# Antibody Fv variants against the chaperone FimC

The target was the chaperone protein FimC from the Klebsiella/Raoultella group, possibly a single domain of it: MHGDPESAWQQLKFKQAAHRLTVHNPTPYFVSFFTVAVGGKEITEPGMVGPFADKTWPAEGSGTVKWRAINDFGGITDYAQQ

The starting antibody Fv was: VH: EVQLQESGPSLVKPSQTLSLTCSVTGDSVSGYAWSWIRKFPGNKLEYMGYILFPGSTVYHPSLKSRISITRDTSKNQYYLQLNSVTTEDTATYYCARGFVAYWGQGTSVTVSS VL: DIVLTQSPATLSVTPGDSVSLSCRASQSIYNALHWYQQKSHESPRLLIKYATHSMSGIPSRFSGSGSGTDFTLSINSVETEDFGMYFCQQAFNNVFTFGGGTKLEIK

The two are predicted to dock like this:
Amino acid sequence: MHGDPESAWQQLKFKQAAHRLTVHNPTPYFVSFFTVAVGGKEITEPGMVGPFADKTWPAEGSGTVKWRAINDFGGITDYAQQ
Amino acid sequence: EVQLQESGPSLVKPSQTLSLTCSVTGDSVSGYAWSWIRKFPGNKLEYMGYILFPGSTVYHPSLKSRISITRDTSKNQYYLQLNSVTTEDTATYYCARGFVAYWGQGTSVTVSS
Amino acid sequence: DIVLTQSPATLSVTPGDSVSLSCRASQSIYNALHWYQQKSHESPRLLIKYATHSMSGIPSRFSGSGSGTDFTLSINSVETEDFGMYFCQQAFNNVFTFGGGTKLEIK
């Protein structure tokens, strides 16, 4: 259940609905977002998702979700997608 | 190797604005998230907030009405502005890269009439 | 608000003693706890991340244990350079609160 904190951002689960994007964080680690986009349309100020929590944004795009996170030492990760 | 150095006034009068600079060498300020932390007399630490290089910020809720963190990528610096200071803002101020790891030297600020 | 309570506030010891410093969280933070050392006129230095992971260059006499709400920093055979302040910090949420610190001083 307790994954590596540096890989938590890769374990996020996204669900799309009309005009909404929801992320679930299945890890015990806080994940801060640098970017989140769906169908090439970026979410304004995506913020963060807490341990075991959901976060929902208004989102108008559909298709591939791409994101980057901020690691503990301030660095920005590569892209992940779903 | 990243190095961080705080600079600014050591004495500020109540009701004024405290302005501090963090100068970064070894890393580009645009490549990371950057923090401000302070240590009060009596050894209490407070995490004040951070900035991402596009400019978005997160602040400690108790400071949100008076704090501003900004950056200048051309100078490789980022800044703290704390408005309407009181003697309770007397502290050593640290800049840091990220949330946990690389702290600057610290700069002592006294708020006094 | 995640409150970290460090105990004792002051720990007076003779070099060579082994000691344990406590940090207790007001709610479970899993292993998202870091330990810092701060000596006089120095910046805080990260000793242990995520409760148990020692940072590169930290002497092996320092170790961390615990999870959930109860955490311990152990120093096996204290050396004179170890005297100073020790802080715990939670990284479970983005407020990143600190404990009140434990002062390790010579007896």
């Amino acid at each position: 259940m307790h994954g590596d904190p540096e890989s938590a951002w890769q374990q996020l689960k996204f669900k799309q609905a009309a005009h909404r994007l929801t992320v679930h964080n299945p890890t015990p680690y806080f994940v801060s977002f640098f970017t989140v986009a769906v169908g090439g349309k970026e979410i304004t100020e995506p913020g963060m998702v807490g341990p075991f929590a959901d976060k929902t944004w208004p989102a108008e795009g559909s298709g591939t979700v791409k994101w980057r996170a901020i690691n503990d030492f301030g660095g920005i990760t590569d892209y992940a997608q779903q | 190797e990243v190095q961080l150095q705080e600079s600014g006034p050591s004495l500020v009068k109540p009701s004024q604005t405290l302005s501090l600079t963090c100068s970064v060498t070894g890393d580009s300020v645009s490549g990371y998230a950057w923090s401000w932390i302070r240590k009060f007399p009596g050894n209490k630490l407070e995490y004040m907030g951070y900035i991402l290089f596009p400019g978005s910020t997160v602040y400690h809720p108790s400071l949100k009405s008076r704090i501003s963190i900004t950056r200048d990528t051309s100078k490789n610096q980022y800044y703290l502005q704390l408005n309407s200071v009181t003697t309770e803002d007397t502290a050593t101020y640290y800049c840091a890269r990220g949330f946990v790891a690389y702290w600057g030297q610290g700069t002592s600020v006294t708020v006094s009439s | 608000d995640i409150v970290l309570t460090q105990s004792p506030a002051t720990l007076s010891v003779t070099p060579g003693d082994s000691v344990s410093l406590s940090c207790r969280a007001s709610q479970s933070i899993y292993n998202a706890l870091h330990w810092y050392q701060q000596k006089s006129h120095e910046s805080p230095r990260l000793l242990i991340k995520y409760a148990t992971h020692s940072m590169s260059g930290i002497p092996s006499r320092f170790s961390g244990s615990g999870s959930g709400t109860d955490f311990t920093l152990s120093i096996n055979s204290v050396e004179t350079e170890d005297f100073g302040m020790y802080f715990c910090q939670q990284a479970f949420n983005n407020v990143f609160t600190f404990g009140g610190g434990t002062k390790l001083e010579i007896k």

Numbering runs sequentially along each chain, not by an antibody scheme. All structures and binding effects here are a prediction model's plausible guesses, not measurements.

## The site

The site was mostly loops, with strands supplying target F34, F52 and I70. The heavy chain met F34 and the stretch from I70 to G75, while the light chain covered target P5, E6, P28 to F30, P51 and F52. Both reached target D72 and F73. Each variant was made from, and compared with, the best design so far, here called the working design.

## Light-chain framework, CDR-H1 and heavy-chain neighbours

Versus the working design, light-chain K49L was predicted to bind about equally well. This framework lysine had formed a salt bridge with target E6, whereas leucine only grazed target D72 and F73. The charge pair seemed dispensable, but the lysine stayed.

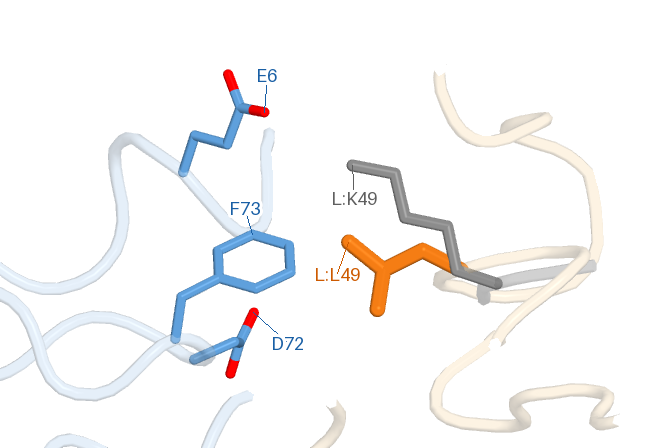
Light-chain K49L near target E6, D72 and F73, with the old side chain gray, the new one orange and target residues blue. Here and below, any dashes link polar atoms that lie close in one sampled model; only those that persist from model to model count as bonds in the text.

Heavy-chain Y32F with G98R gave a far worse predicted binder. Y32 in CDR-H1 had rested on target G74 and G75, and G98 in CDR-H3 had brushed target D72 to G74. The variant could not be placed reliably. Arginine may have crowded that loop, or the tyrosine hydroxyl may have mattered.

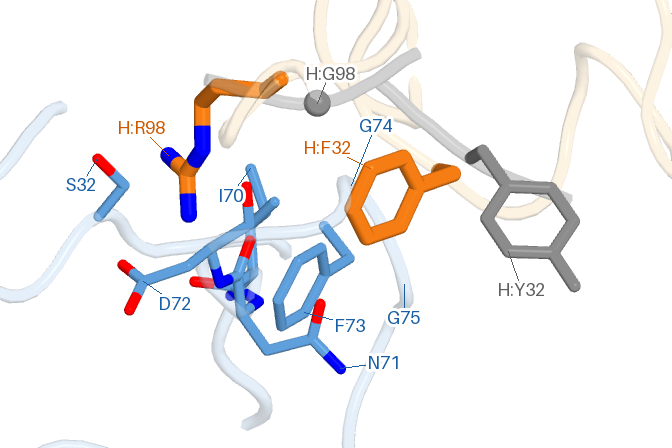
Heavy-chain Y32F and G98R, overlaid on the earlier pose, near target D72 to G75.

Set against the working design, heavy-chain P54D was inferior in modelled binding. The CDR-H2 proline had only skimmed target F34, and the model could not dock the variant with confidence. Proline's rigidity may have helped shape the loop.

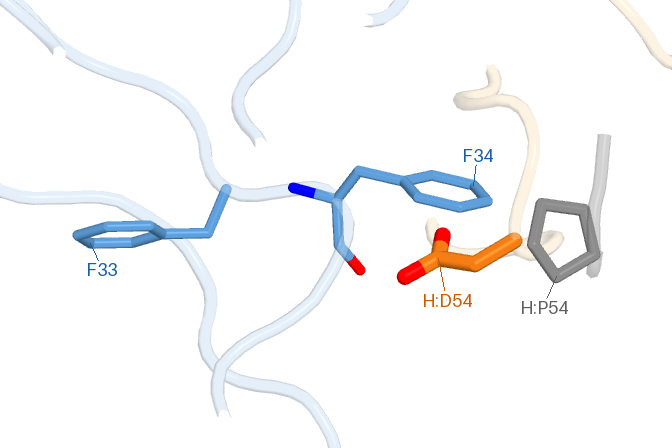
Heavy-chain P54D, overlaid on the earlier pose, near target F33 and F34.

## CDR-H2 and surrounding loops

The variant with heavy-chain G55S and light-chain N31L was predicted to bind better. G55 had made no lasting contact, but serine hydrogen-bonded to target E45, as did neighbouring S56, and heavy-chain P54 and Y50 settled against target E45 and M48 respectively. In CDR-L1, leucine gave up asparagine's hydrogen bond to target Y29 and packed against both Y29 and P5. Hydroxyls suit a carboxylate and leucine suits nonpolar rings, so either could have helped. Both were carried forward.

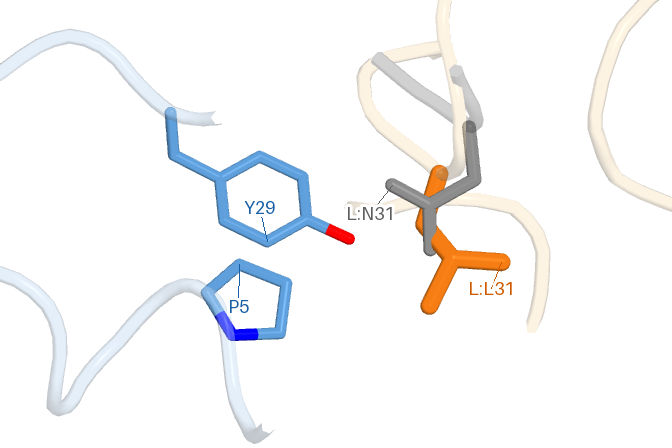
Light-chain N31L beside target P5 and Y29.

Swapped into the working design, heavy-chain F53G hardly altered computed binding. The ring's contact with target F34 vanished, along with some nearby contacts to target E45 and M48. The contacts did not explain this tolerance, and F53 stayed.

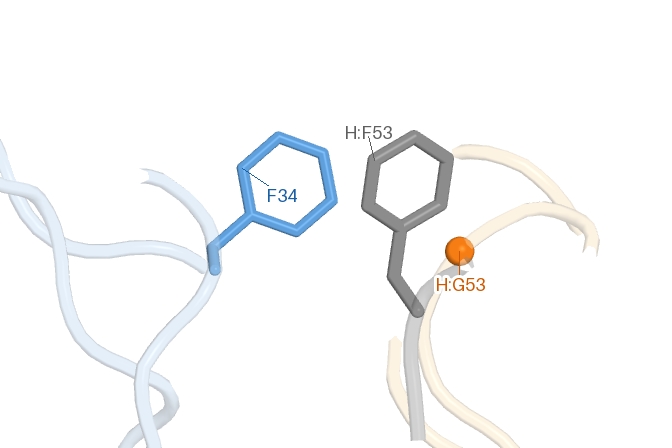
Heavy-chain F53G beside target F34.

The model said heavy-chain S55T left the interface about as strong. Threonine, also a hydroxyl donor, preserved the hydrogen bond to target E45, though heavy-chain V100 lost a backbone bond to target D72. Serine was retained.

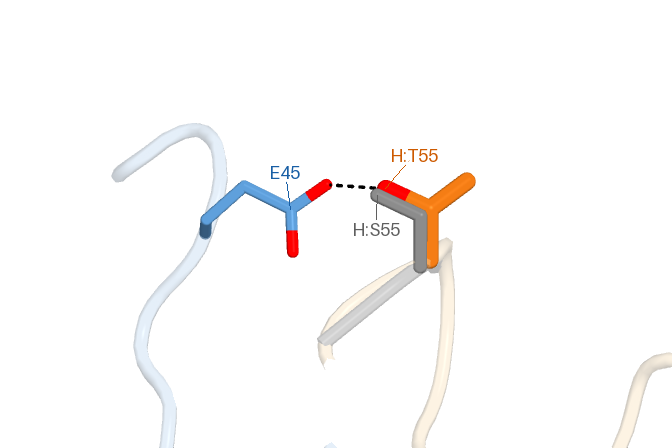
Heavy-chain S55T beside target E45.

Versus the working design, heavy-chain G31V with P54H was predicted to bind worse. Valine in CDR-H1 lost glycine's faint contacts with target F34, G74 and I76. Histidine still met target E45 and added P46, but heavy-chain S55 and S56 lost their hydrogen bonds to E45. That again hinted at a shaping role for proline, although valine could have been responsible.

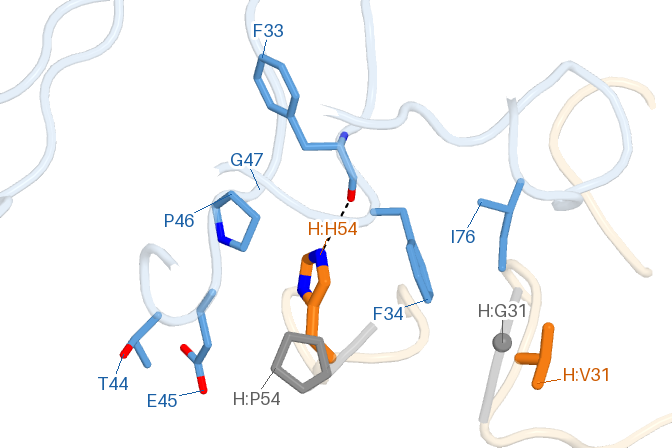
Heavy-chain P54H and G31V near target F34, E45, P46 and I76.

Heavy-chain S55K with light-chain H53R brought no real change in predicted binding. Lysine scarcely reached target E45, and the hydrogen bonds from positions 55 and 56 disappeared. In CDR-L2, arginine replaced a glancing contact with target E6 by salt bridges to target D4 and E6. Gain and loss may have cancelled, and neither substitution was kept.

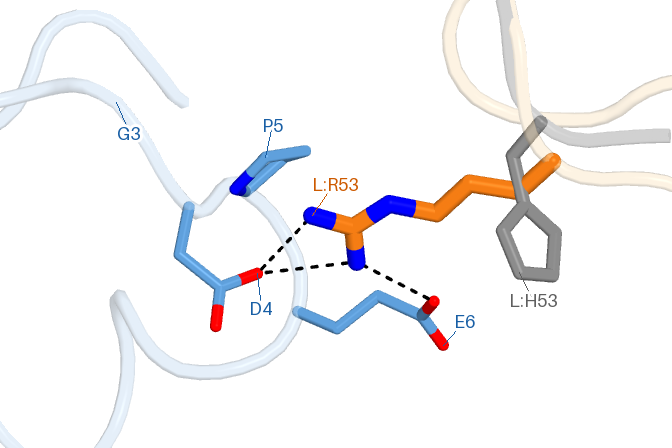
Light-chain H53R beside target D4, P5 and E6.

Set against the working design, heavy-chain L52T with F53Q was about indistinguishable in modelled binding. Threonine kept leucine's contact with target I70 and added F34, while glutamine took over the ring's contact with F34. Heavy-chain S55 lost its bond to target E45. Large hydrophobic side chains seemed optional here, but the originals stayed.

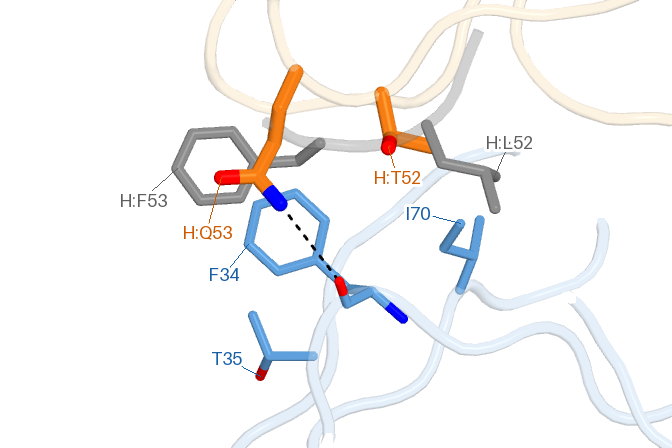
Heavy-chain L52T and F53Q near target F34 and I70, with the old binder overlaid on the new pose.

## Around target F30, F73 and G74

The variant with heavy-chain R97L and light-chain N94P was predicted to bind better. In CDR-H3, leucine gave up arginine's hydrogen bond to the target F73 backbone and touched that loop only lightly. In CDR-L3, proline lay against target M48, as asparagine had. Meanwhile, heavy-chain Y32 gained packing on target F34 and I70 and a backbone hydrogen bond with G74. Removing arginine may have let Y32 settle, or proline may have stiffened its own loop. Both entered the working design.

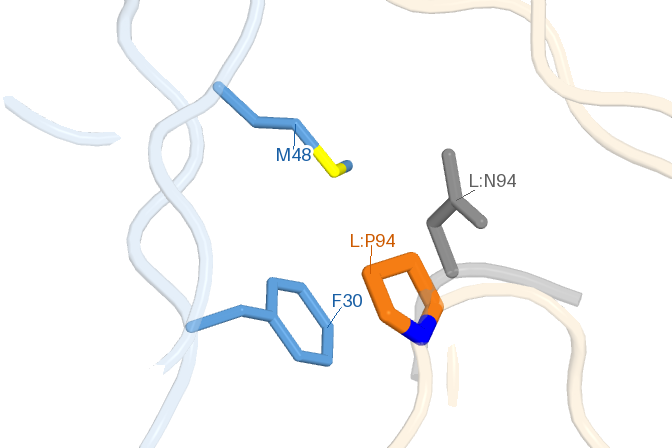
Light-chain N94P beside target F30 and M48.

Swapped into the working design, heavy-chain Y32D with P54M severely impaired computed binding. Tyrosine had lain against target F34, I70, G75 and I76, and proline against target E45. No trustworthy pose emerged. A charge on that nonpolar patch was probably costly, though losing the proline may also have hurt.

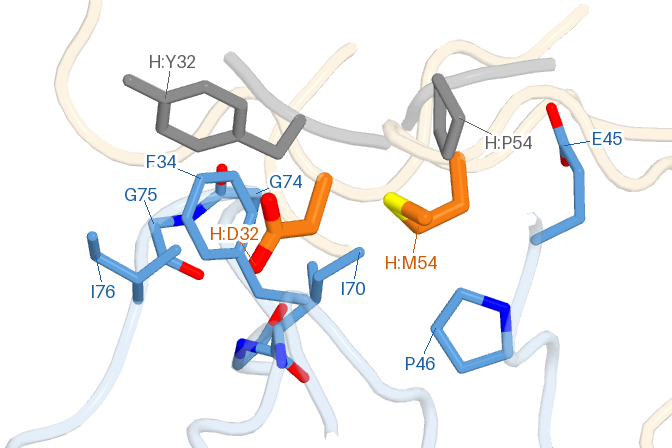
Heavy-chain Y32D and P54M, overlaid on the earlier pose, near target F34, E45, I70 and G74.

The model said heavy-chain Y32W with light-chain Y50M weakened the interface. Tryptophan preserved tyrosine's contacts. Methionine in CDR-L2 kept only target P5, losing the packing on target E6 and D72 and the hydrogen bond to D72. Light-chain L31 also lost a backbone bond to target Y29. The contacts pointed toward Y50M, but neither substitution was tested alone.

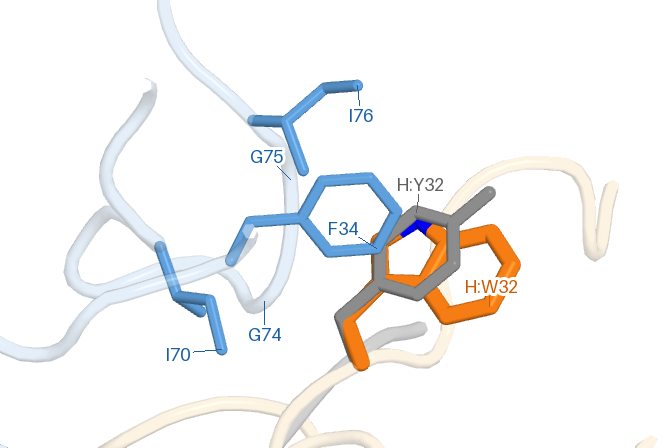
Heavy-chain Y32W beside target F34, I70 and G74 to I76.

Versus the working design, heavy-chain L97I with light-chain M55F was predicted to bind about equally well. Isoleucine stayed at the fringe of target F73 and G74, and phenylalanine in CDR-L2 covered F73 as methionine had. These hydrophobic exchanges appeared tolerated, but were not adopted.

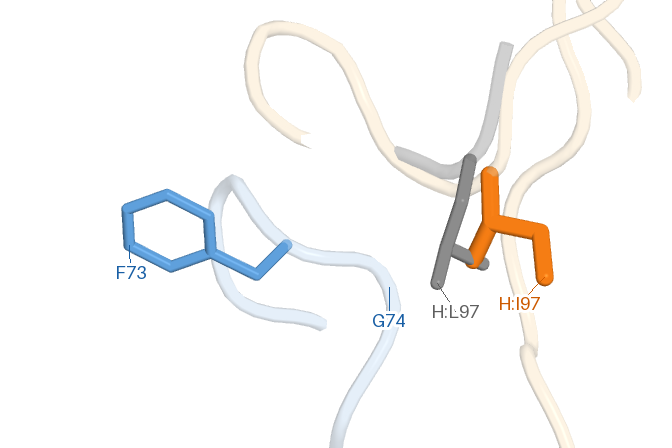
Heavy-chain L97I beside target F73 and G74.

Light-chain K49L, in this working design, gave a better predicted binder. The salt bridge to target E6 went again, but leucine now packed against target E6 and F73, and light-chain P94 gained contact with target F30. The intervening substitutions may have shifted the pose enough for a previously neutral leucine to fit snugly. It was carried forward.

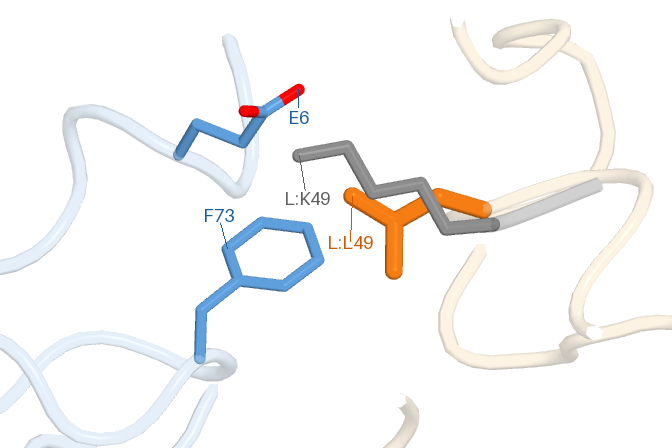
Light-chain K49L beside target E6 and F73.

Set against the working design, light-chain F96T was far inferior in modelled binding. This CDR-L3 ring had packed against target F30, whereas the short, polar threonine held no stable contact. Heavy-chain F99 also lost F30, and heavy-chain Y102 lost target F73, suggesting that the ring supported an aromatic cluster spanning both chains.

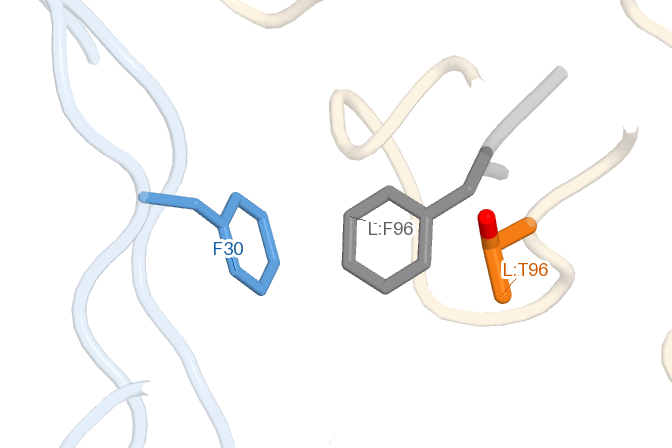
Light-chain F96T beside target F30.

The heavy-chain A101G and Y102R variant was predicted to bind about as well. Both original CDR-H3 residues had touched target F73, but glycine only grazed it and arginine made no consistent contact. Light-chain L46 moved against F73, perhaps compensating. The pair was not kept.

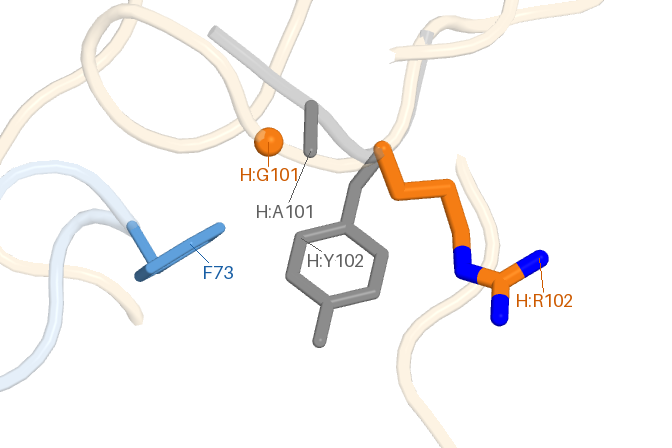
Heavy-chain A101G and Y102R beside target F73.

Swapped into the working design, heavy-chain Y32N with S55G greatly impaired computed binding. Asparagine kept most of tyrosine's contacts and added a hydrogen bond to the target G74 backbone, though it offered less nonpolar surface. With glycine, positions 55 and 56 no longer hydrogen-bonded to target E45. Those bonds had been lost before without a net penalty, so losing the ring plausibly contributed.

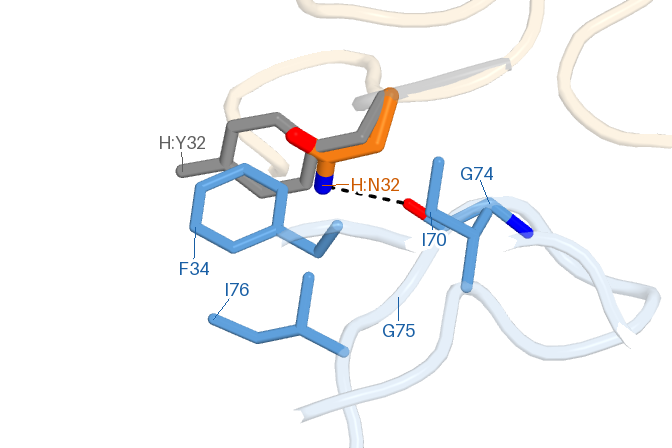
Heavy-chain Y32N beside target F34, I70 and G74 to I76.

The model said light-chain P94M greatly weakened the interface. Methionine still touched target F30 and M48, but in CDR-L1, Y30 and L31 lost contacts with target Y29, and L31 lost target P5. Proline's compact, rigid shape probably helped seat the light chain.

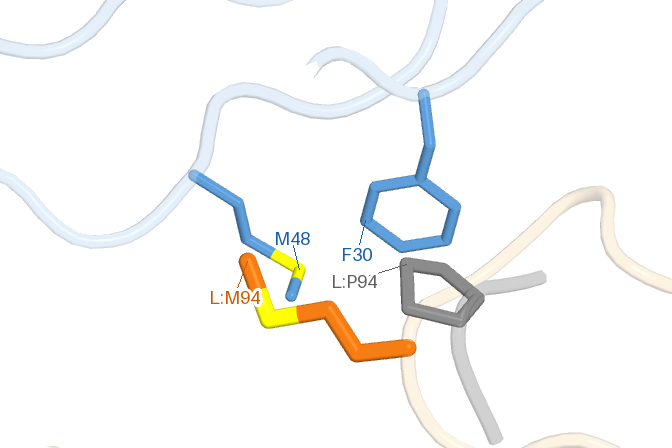
Light-chain P94M beside target F30 and M48.

## What the target favors

The best design carried heavy-chain G55S and R97L with light-chain N31L, K49L and N94P. It had a confidently modelled interface and was predicted to bind far better than the start.

Its sequences were: VH: EVQLQESGPSLVKPSQTLSLTCSVTGDSVSGYAWSWIRKFPGNKLEYMGYILFPSSTVYHPSLKSRISITRDTSKNQYYLQLNSVTTEDTATYYCALGFVAYWGQGTSVTVSS VL: DIVLTQSPATLSVTPGDSVSLSCRASQSIYLALHWYQQKSHESPRLLILYATHSMSGIPSRFSGSGSGTDFTLSINSVETEDFGMYFCQQAFNPVFTFGGGTKLEIK

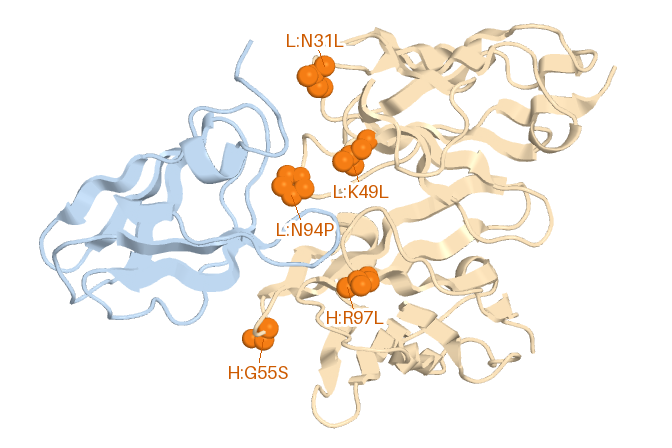
The final complex, with the target pale blue, the binder pale orange and side chains that differ from the start as orange spheres.

The predictions favored nonpolar packing around target F30 and F73. The clearest evidence, from single substitutions, supported light-chain F96 and P94 against F30, and light-chain L49 against F73 once the other changes were present. Heavy-chain P54 also did better than aspartate.

Paired substitutions suggested keeping heavy-chain Y32 against target F34, I70 and G74, and light-chain Y50 bonded to target D72. They also supported leucine at light-chain 31, an aliphatic residue at heavy-chain 97, and a small hydroxyl at heavy-chain 55 facing target E45. Heavy-chain 52, 53, 101 and 102 were more forgiving.

The predictions argued against shrinking light-chain F96, replacing either proline, or putting small polar residues at heavy-chain 32, and possibly against bulk at heavy-chain 98. Lysine or arginine placed near the target's acidic residues brought no net predicted gain.